Side-chain swaps in a minibinder for the flagellar chaperone FliS

The target was the flagellar export chaperone FliS from Rhodospirillales.

Target sequence: MEMNAYRETLFDGAADIAWLTQGWRGLRLYGRKARAAILDGDAAAKAAMIHRADQLLNVMSGILDSSDASELGQRLMTLYTALRYDLLRANAENSLAALDDYESALARLDRDMIKSSESARLP

Starting minibinder: MSKEEELKKAYEEFKEQVRKVFDKRKEKIKEFYEYLIKNAPNPKRREFYKAFYKEEMEELEEEKKEILKILKQVYEDFLEEIKEEEKQ

Modelled complex:
């Protein structure tokens, strides 16, 4: 039930889903760059990449807050809030474990979205 | 469609979503200030509401521009990554 509503909410405008996927890919990109910066001991690069990820999360949250009060939208807002917290920890503590949490949550979300998309496209 | 074409399409759609959000915000603010202006208790208060309306609309436009810059940065970072992968 909830996965069907999730698909209907996100995929009713199928031509519009690319922006959402692009947003999530951007979050993964900046997580990878932040990890590399921590491993290289480059505090300035770490801060810059985390800042870009946070800015992107802020944009994606703003879109949901303005346009979607569904259960799915609320769950995504909870996820984005948790991701912002992970980024805060990663930056403040140089924490690879926080980036592990961040990346794991994104990977799980991406898998759930792929399953939903494939089900919606297969009659 | 190539990776670059898919990236560009996603970027354009992302910008459109931001524009839609800001259009909705502008409409809500317009409705609010039109009510305040129409029901202003005196001319001084009416001009005060008009000034606040103008300031808030300017702030929204600046916020939208900042967000569109963020989306452009994400797009450029991805485009750079795709080009690096193609060299490999």

All structures and binding outcomes described here were computed, not measured.

The first variant carried V74I, and its predicted affinity fell sharply. Val74, on the binder's second helix, lay against the target's Tyr30 and Leu56. Isoleucine kept those partners, but binder residues Phe14 and Ile70 lost touch with the target's Val59. The extra carbon may have propped the surfaces apart.

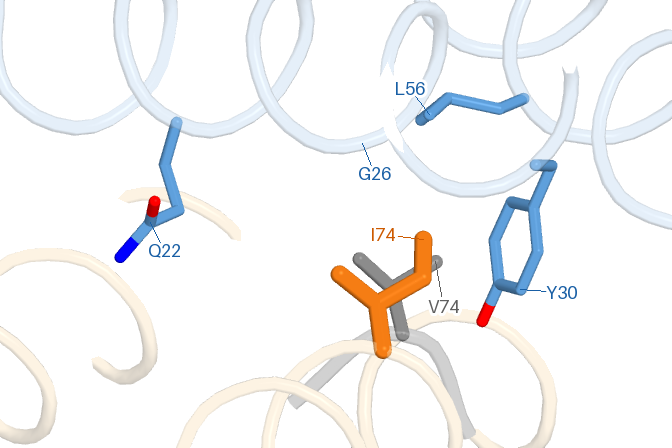
V74I beside target residues Gly26, Tyr30 and Leu56, with the old side chain gray, the new one orange and the target's residues blue. Each close-up shows one of several predicted models, with close polar atoms joined by dashes; a bond that most other predictions lack is treated as absent in the text.

With V18H and D77T, the design was far less likely to bind, by the model, and could not be placed reliably on the target. Binder Val18 had only grazed the target's Val59 and Ile63, whereas Asp77 had made a hydrogen bond to its Tyr30 and a salt bridge with its Arg52. Losing that carboxylate was a plausible cause, though the swaps were not separated.

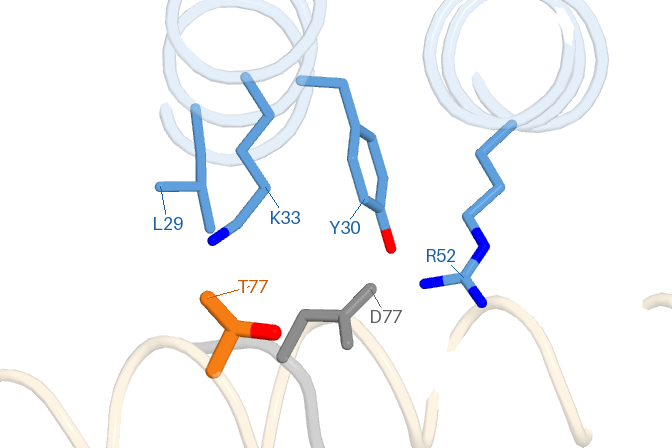
D77T with target residues Tyr30 and Arg52.

Pairing F78Y with E81L left the prediction about level, and the starting design stayed. Binder Phe78 had covered the target's Arg25, Gly26 and Leu29; tyrosine retained all but Gly26. Leu81 traded glutamate's salt bridge with target Arg32 for nonpolar contact with Leu29 and Arg32, perhaps an even exchange.

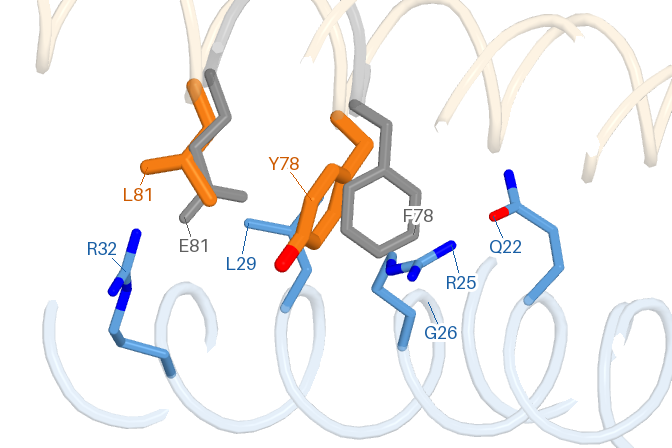
F78Y and E81L with target residues Arg25, Gly26, Leu29 and Arg32.

Next came V21I and K24R, both on the binder's first helix, and predicted affinity rose. Val21 had touched the target's Ile63 and Ser66, while isoleucine lay against Ile63 and Trp19, a more hydrophobic pairing. Position 24 barely reached the target with either side chain. The binder shifted, and its Arg25 gained a hydrogen bond to the backbone of target Gly62. Neither swap could be credited alone, and both passed into what was now the current lead.

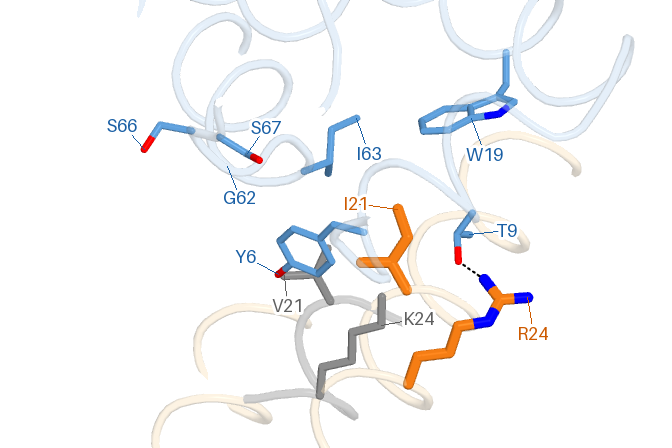
V21I and K24R with target residues Thr9, Trp19, Ile63 and Ser66.

A variant combining F14A, K28Q and I70L ranked far lower. The binder's Phe14 had spanned target residues Trp19, Gly23, Met60 and Ile63, but alanine reached only Trp19 and Gln22. Gln28 scarcely met the target, and Leu70 added target Leu56 to its neighbors. The binder moved and lost its Arg25 hydrogen bond. Removing the ring probably left a hydrophobic surface poorly covered, although the other swaps may have contributed.

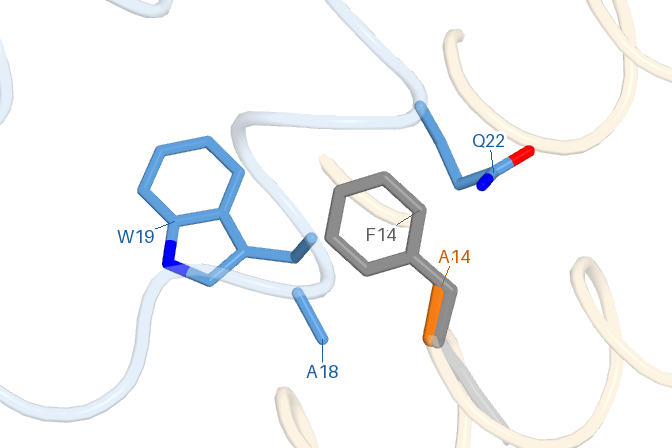
F14A near target residues Trp19 and Gln22, with the old binder laid onto the new pose.

For L7I with R25Q, the predicted effect was negative. Binder position 7 stayed at the margin, near the target's Gln22. Binder Gln25 found no steady partner in place of arginine's bond to the target's Gly62 backbone, and the pose changed. Glutamine can donate hydrogen bonds, but it may have been too short here.

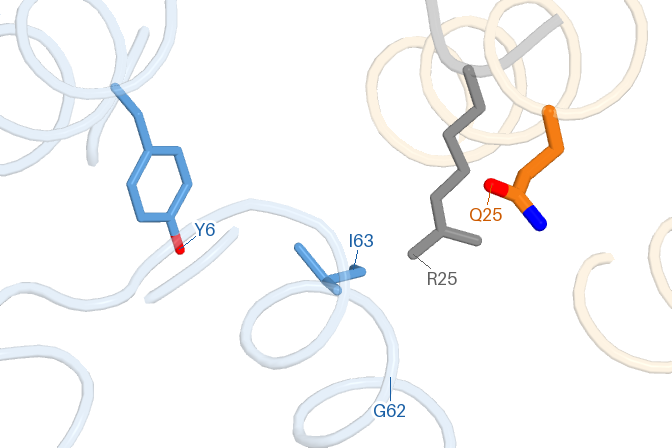
R25Q with target residues Gly62 and Ile63.

Together, A10Q, I67T and F78Y made no clear predicted difference and were not kept. Binder Gln10 stayed against target Gln22, as alanine had, and added a hydrogen bond to target Arg25. Thr67 preserved isoleucine's contact with target Val59, while Tyr78 again gave up target Gly26. Small gains and losses may have cancelled.

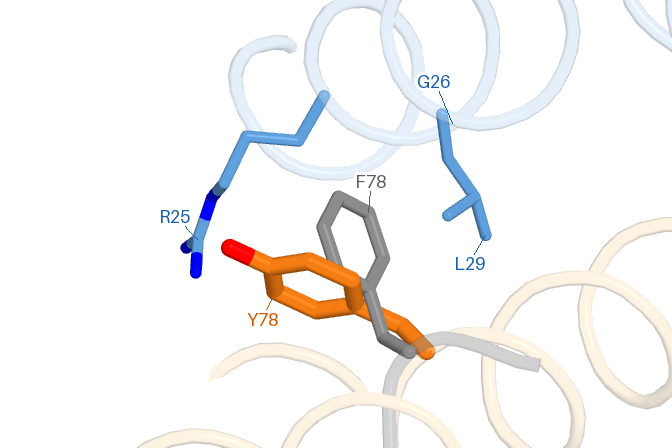
F78Y with target residues Arg25, Gly26 and Leu29.

R25H alone was expected to give a much weaker binder. Histidine made no lasting contact, the hydrogen bond to the target's Gly62 backbone disappeared, and the binder shifted. This single swap showed that the arginine mattered, presumably because its long, flexible chain could carry a donor to a backbone carbonyl.

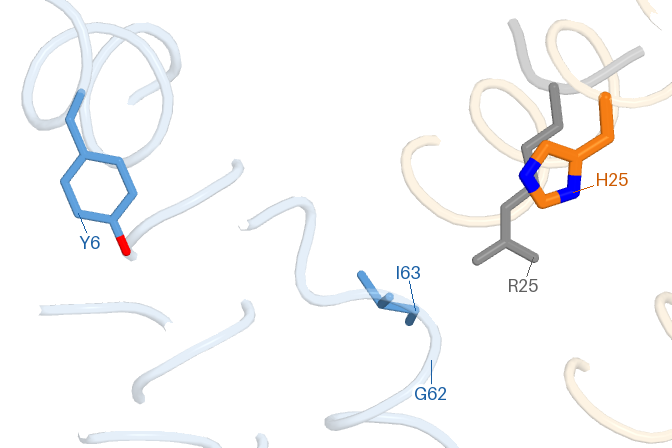
R25H with target residues Gly62 and Ile63.

Predicted affinity dropped steeply with R25A and E81R, and no dependable pose emerged. Alanine could not supply binder Arg25's hydrogen bond. Binder Glu81 had touched the target's Leu29 and paired with its Arg32, so an arginine there would bring like charges together. Either change could have been damaging.

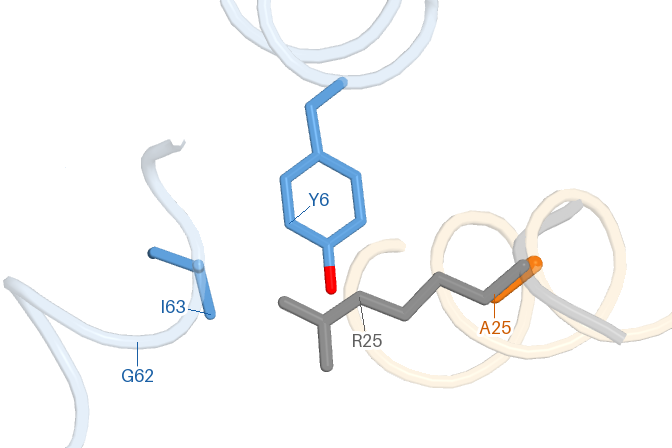
R25A near target residues Gly62 and Ile63, with the variant laid onto the earlier design's pose.

The I70V variant ranked higher and became the current lead. On the binder's second helix, Ile70 had rested on the target's Gln55 and Val59. Valine held both and also met Leu56, despite being smaller. Trimming a carbon may have let the two helical surfaces settle closer.

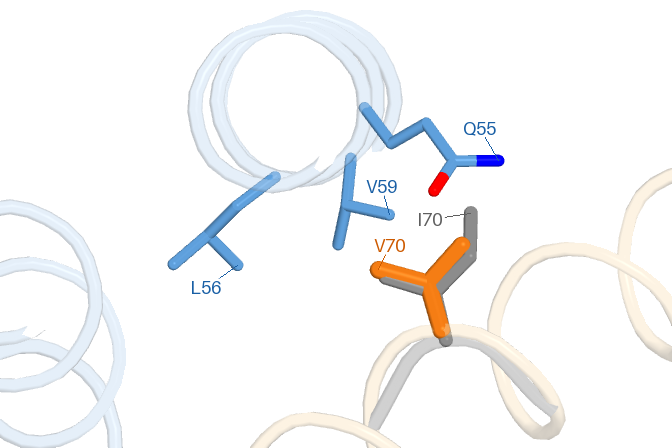
I70V with target residues Gln55, Leu56 and Val59.

With F14W, K28L and I29A, the design was less likely to bind, by the model. Binder Trp14 kept phenylalanine's contacts with target Trp19, Gln22 and Gly23, but exchanged Ile63 for Leu56. Leu28 picked up target Leu10, and Ala29 hardly touched anything. As the pose shifted, binder Gln17 left target Trp19, and binder Arg25 lost the backbone bond that it made to target Leu64 in the current lead. These losses may have outweighed the new packing.

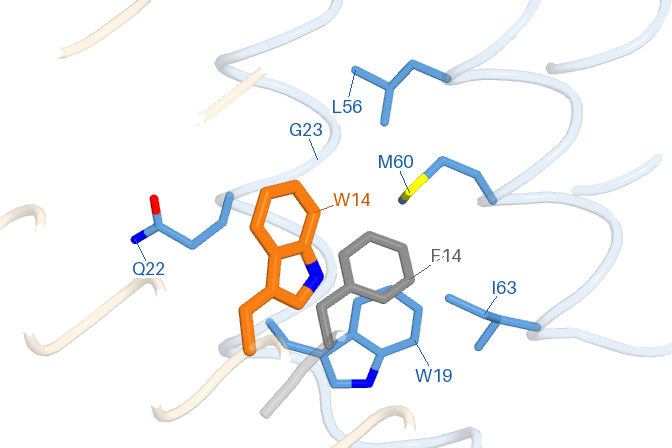
F14W with target residues Trp19, Gln22, Gly23, Leu56 and Ile63.

V18W and D77W together had a strongly negative predicted effect. Binder Trp18 reached much further than valine, lying on the target's Val59, Gly62 and Ile63 and bonding to the Val59 backbone. Trp77 met target His51, Arg52 and Gln55, but without aspartate's hydrogen bond to Tyr30 or salt bridge to Arg52. The binder was displaced, and the added bulk apparently did not make up for those polar links.

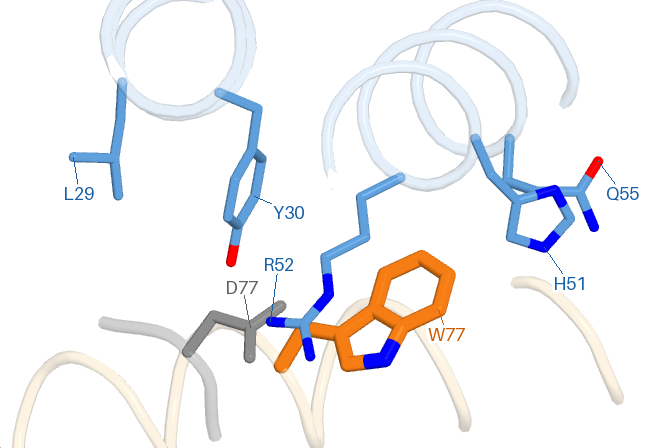
D77W with target residues Tyr30, His51, Arg52 and Gln55.

Combining L71K with E81L gave a design that ranked much lower. Binder Leu71 had sat just short of the target's Leu56 and Val59, while lysine merely brushed Gln22. Leu81 gave up the salt bridge to target Arg32, and the shifted binder lost contacts at Phe14 and Arg25. Since E81L had been tolerated in an earlier pairing, suspicion fell on placing a charge beside a hydrophobic patch.

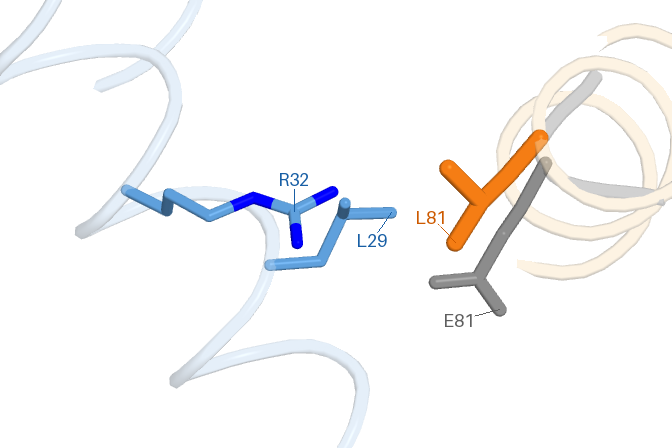
E81L near target residues Leu29 and Arg32, with the old binder laid onto the new pose.

When F14W was tried by itself, predicted affinity fell. The indole stayed on the target's Trp19, Gln22 and Gly23 but lost Ile63. The binder moved, gaining contacts with target Met3 and Tyr6 while its Ala10 left Gln22 and its Arg25 left the Leu64 backbone. In this setting the larger ring seemed to disturb the fit.

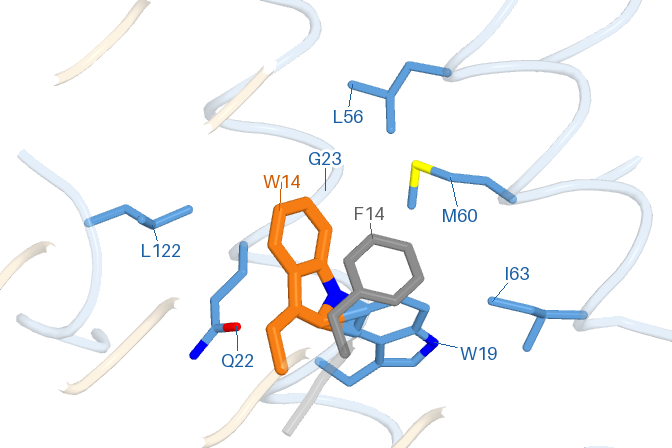
F14W with target residues Trp19, Gln22, Gly23 and Ile63.

The L71F variant was expected to be a weaker binder. Where leucine had hardly touched the target, phenylalanine pressed against its Trp19, Gln22, Gly23 and Leu56. However, the pose changed and the binder's own Phe14 lost target Gln22 and Gly23, suggesting that the rings competed for the same space.

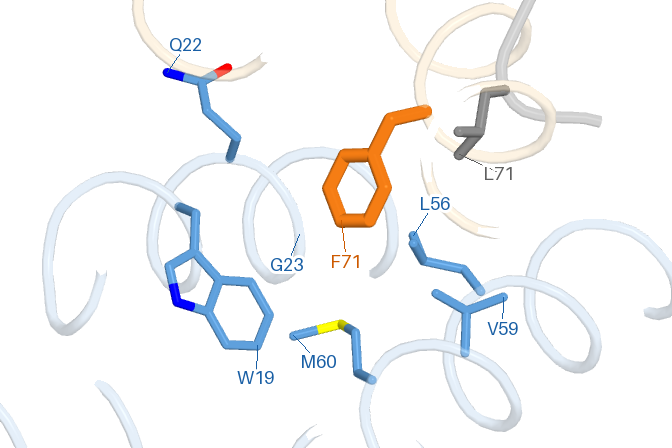
L71F with target residues Trp19, Gln22, Gly23 and Leu56.

F14R also ranked lower. The binder's new arginine lay along target Trp19 and Gln22 and hydrogen bonded to the latter, but it abandoned Gly23 and Ile63. Binder Arg25 again lost its bond to target Leu64 as the pose shifted. A flexible, charged chain was probably a poor substitute for a ring on this largely nonpolar surface.

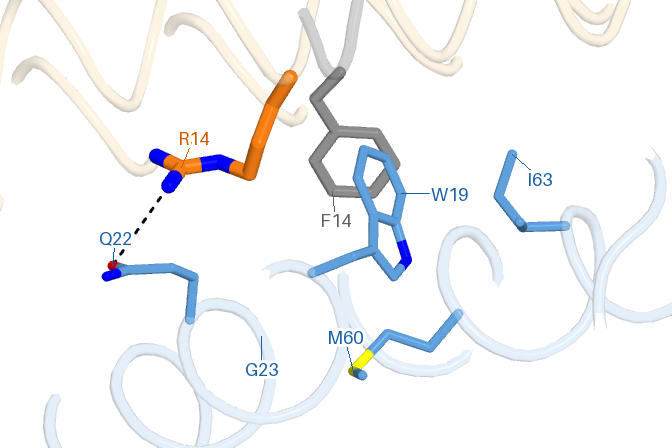
F14R with target residues Trp19, Gln22, Gly23 and Ile63.

For F14W, V18T and K28L together, the predicted effect was positive, and all three entered the current lead. Binder Trp14 lay on the target's Trp19, Gln22 and Gly23 and donated a hydrogen bond to the Trp19 backbone. Thr18 also bonded to target Trp19, whereas valine had only skimmed Ile63. Leu28 had no steady partner. The pose shifted, bringing binder Glu81 onto target Leu29 and taking binder Arg25 off Leu64. Trp14 had fared worse in both earlier variants, so it may have needed the neighboring threonine, though V18T was never tested alone.

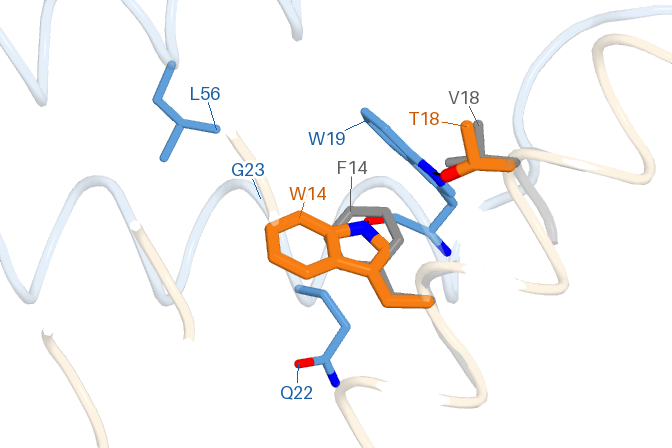
F14W and V18T near target residues Trp19, Gln22 and Gly23, with the old binder laid onto the new pose.

Predicted affinity held roughly steady with Y35S and I67T, which were not adopted. Binder position 35 had no regular target contact before or after. Thr67 rested on target Val59 as isoleucine had, consistent with a site that accepted either branched side chain.

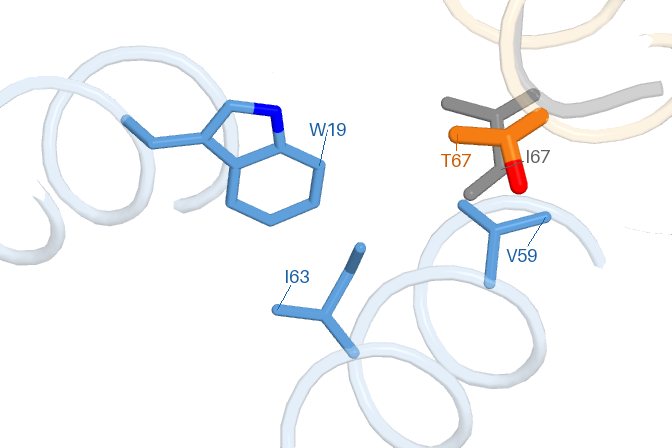
I67T with target residues Trp19, Val59 and Ile63.

L36Q ranked about level with the current lead, which stayed in place. Neither leucine nor glutamine at this binder position had a lasting contact with the target, so the change in polarity presumably had little to act on.

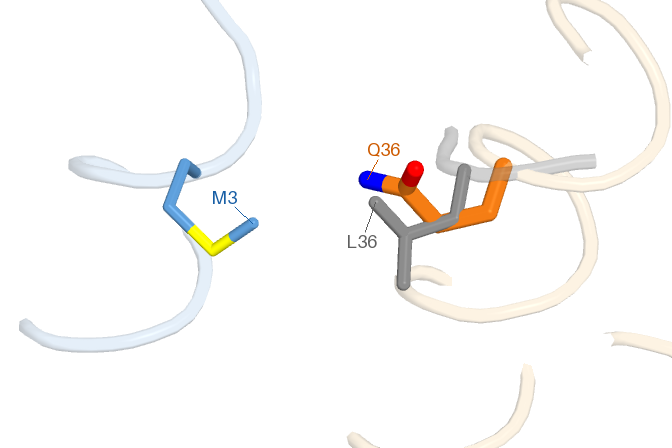
L36Q with target residue Met3.

The best design overall carried F14W, V18T, V21I, K24R, K28L and I70V. It was expected to be a far stronger binder than the starting design, and its interface was modelled with confidence.

Final sequence: MSKEEELKKAYEEWKEQTRKIFDRRKELIKEFYEYLIKNAPNPKRREFYKAFYKEEMEELEEEKKEILKVLKQVYEDFLEEIKEEEKQ

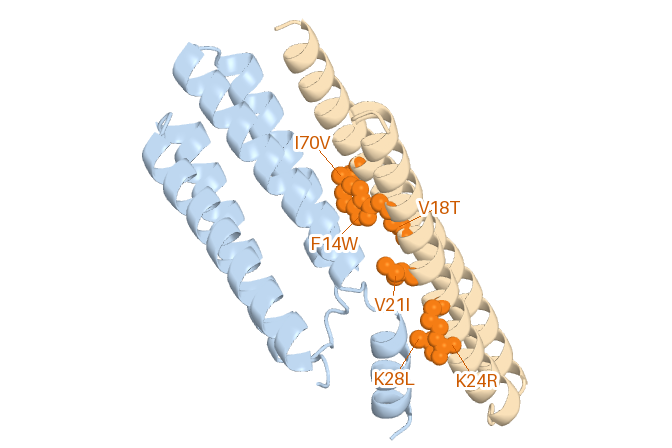
The final complex, with the target pale blue, the binder pale orange and the side chains that differ from the start shown as orange spheres.

On the binder's first helix, the predictions favored surrounding the target's Trp19. That meant an aromatic ring at position 14, with tryptophan favored only in the variant that also had Thr18 as a hydrogen-bonding partner, along with Gln17 and a hydrophobic Ile21 bridging target Trp19 and Ile63. They also favored arginine at binder position 25, reaching the target's backbone around residues 62 to 64, at Ile63 in the final model.

On the second helix, they favored compact valines at binder positions 70 and 74 against the target's Tyr30, Leu56 and Val59, and an aromatic residue at 78 over its Arg25 and Leu29. Binder Asp77 supplied the polar links to target Tyr30 and Arg52, and both variants lacking it ranked far lower, though each had another swap. Binder Glu81 paired with target Arg32 but appeared less essential, and positions 35, 36 and 67 tolerated the polar swaps tried. The predictions argued against extra bulk at 71 or 74, shorter side chains at 25 and loss of the ring at 14, and, less certainly, against positive charge at 71 or 81.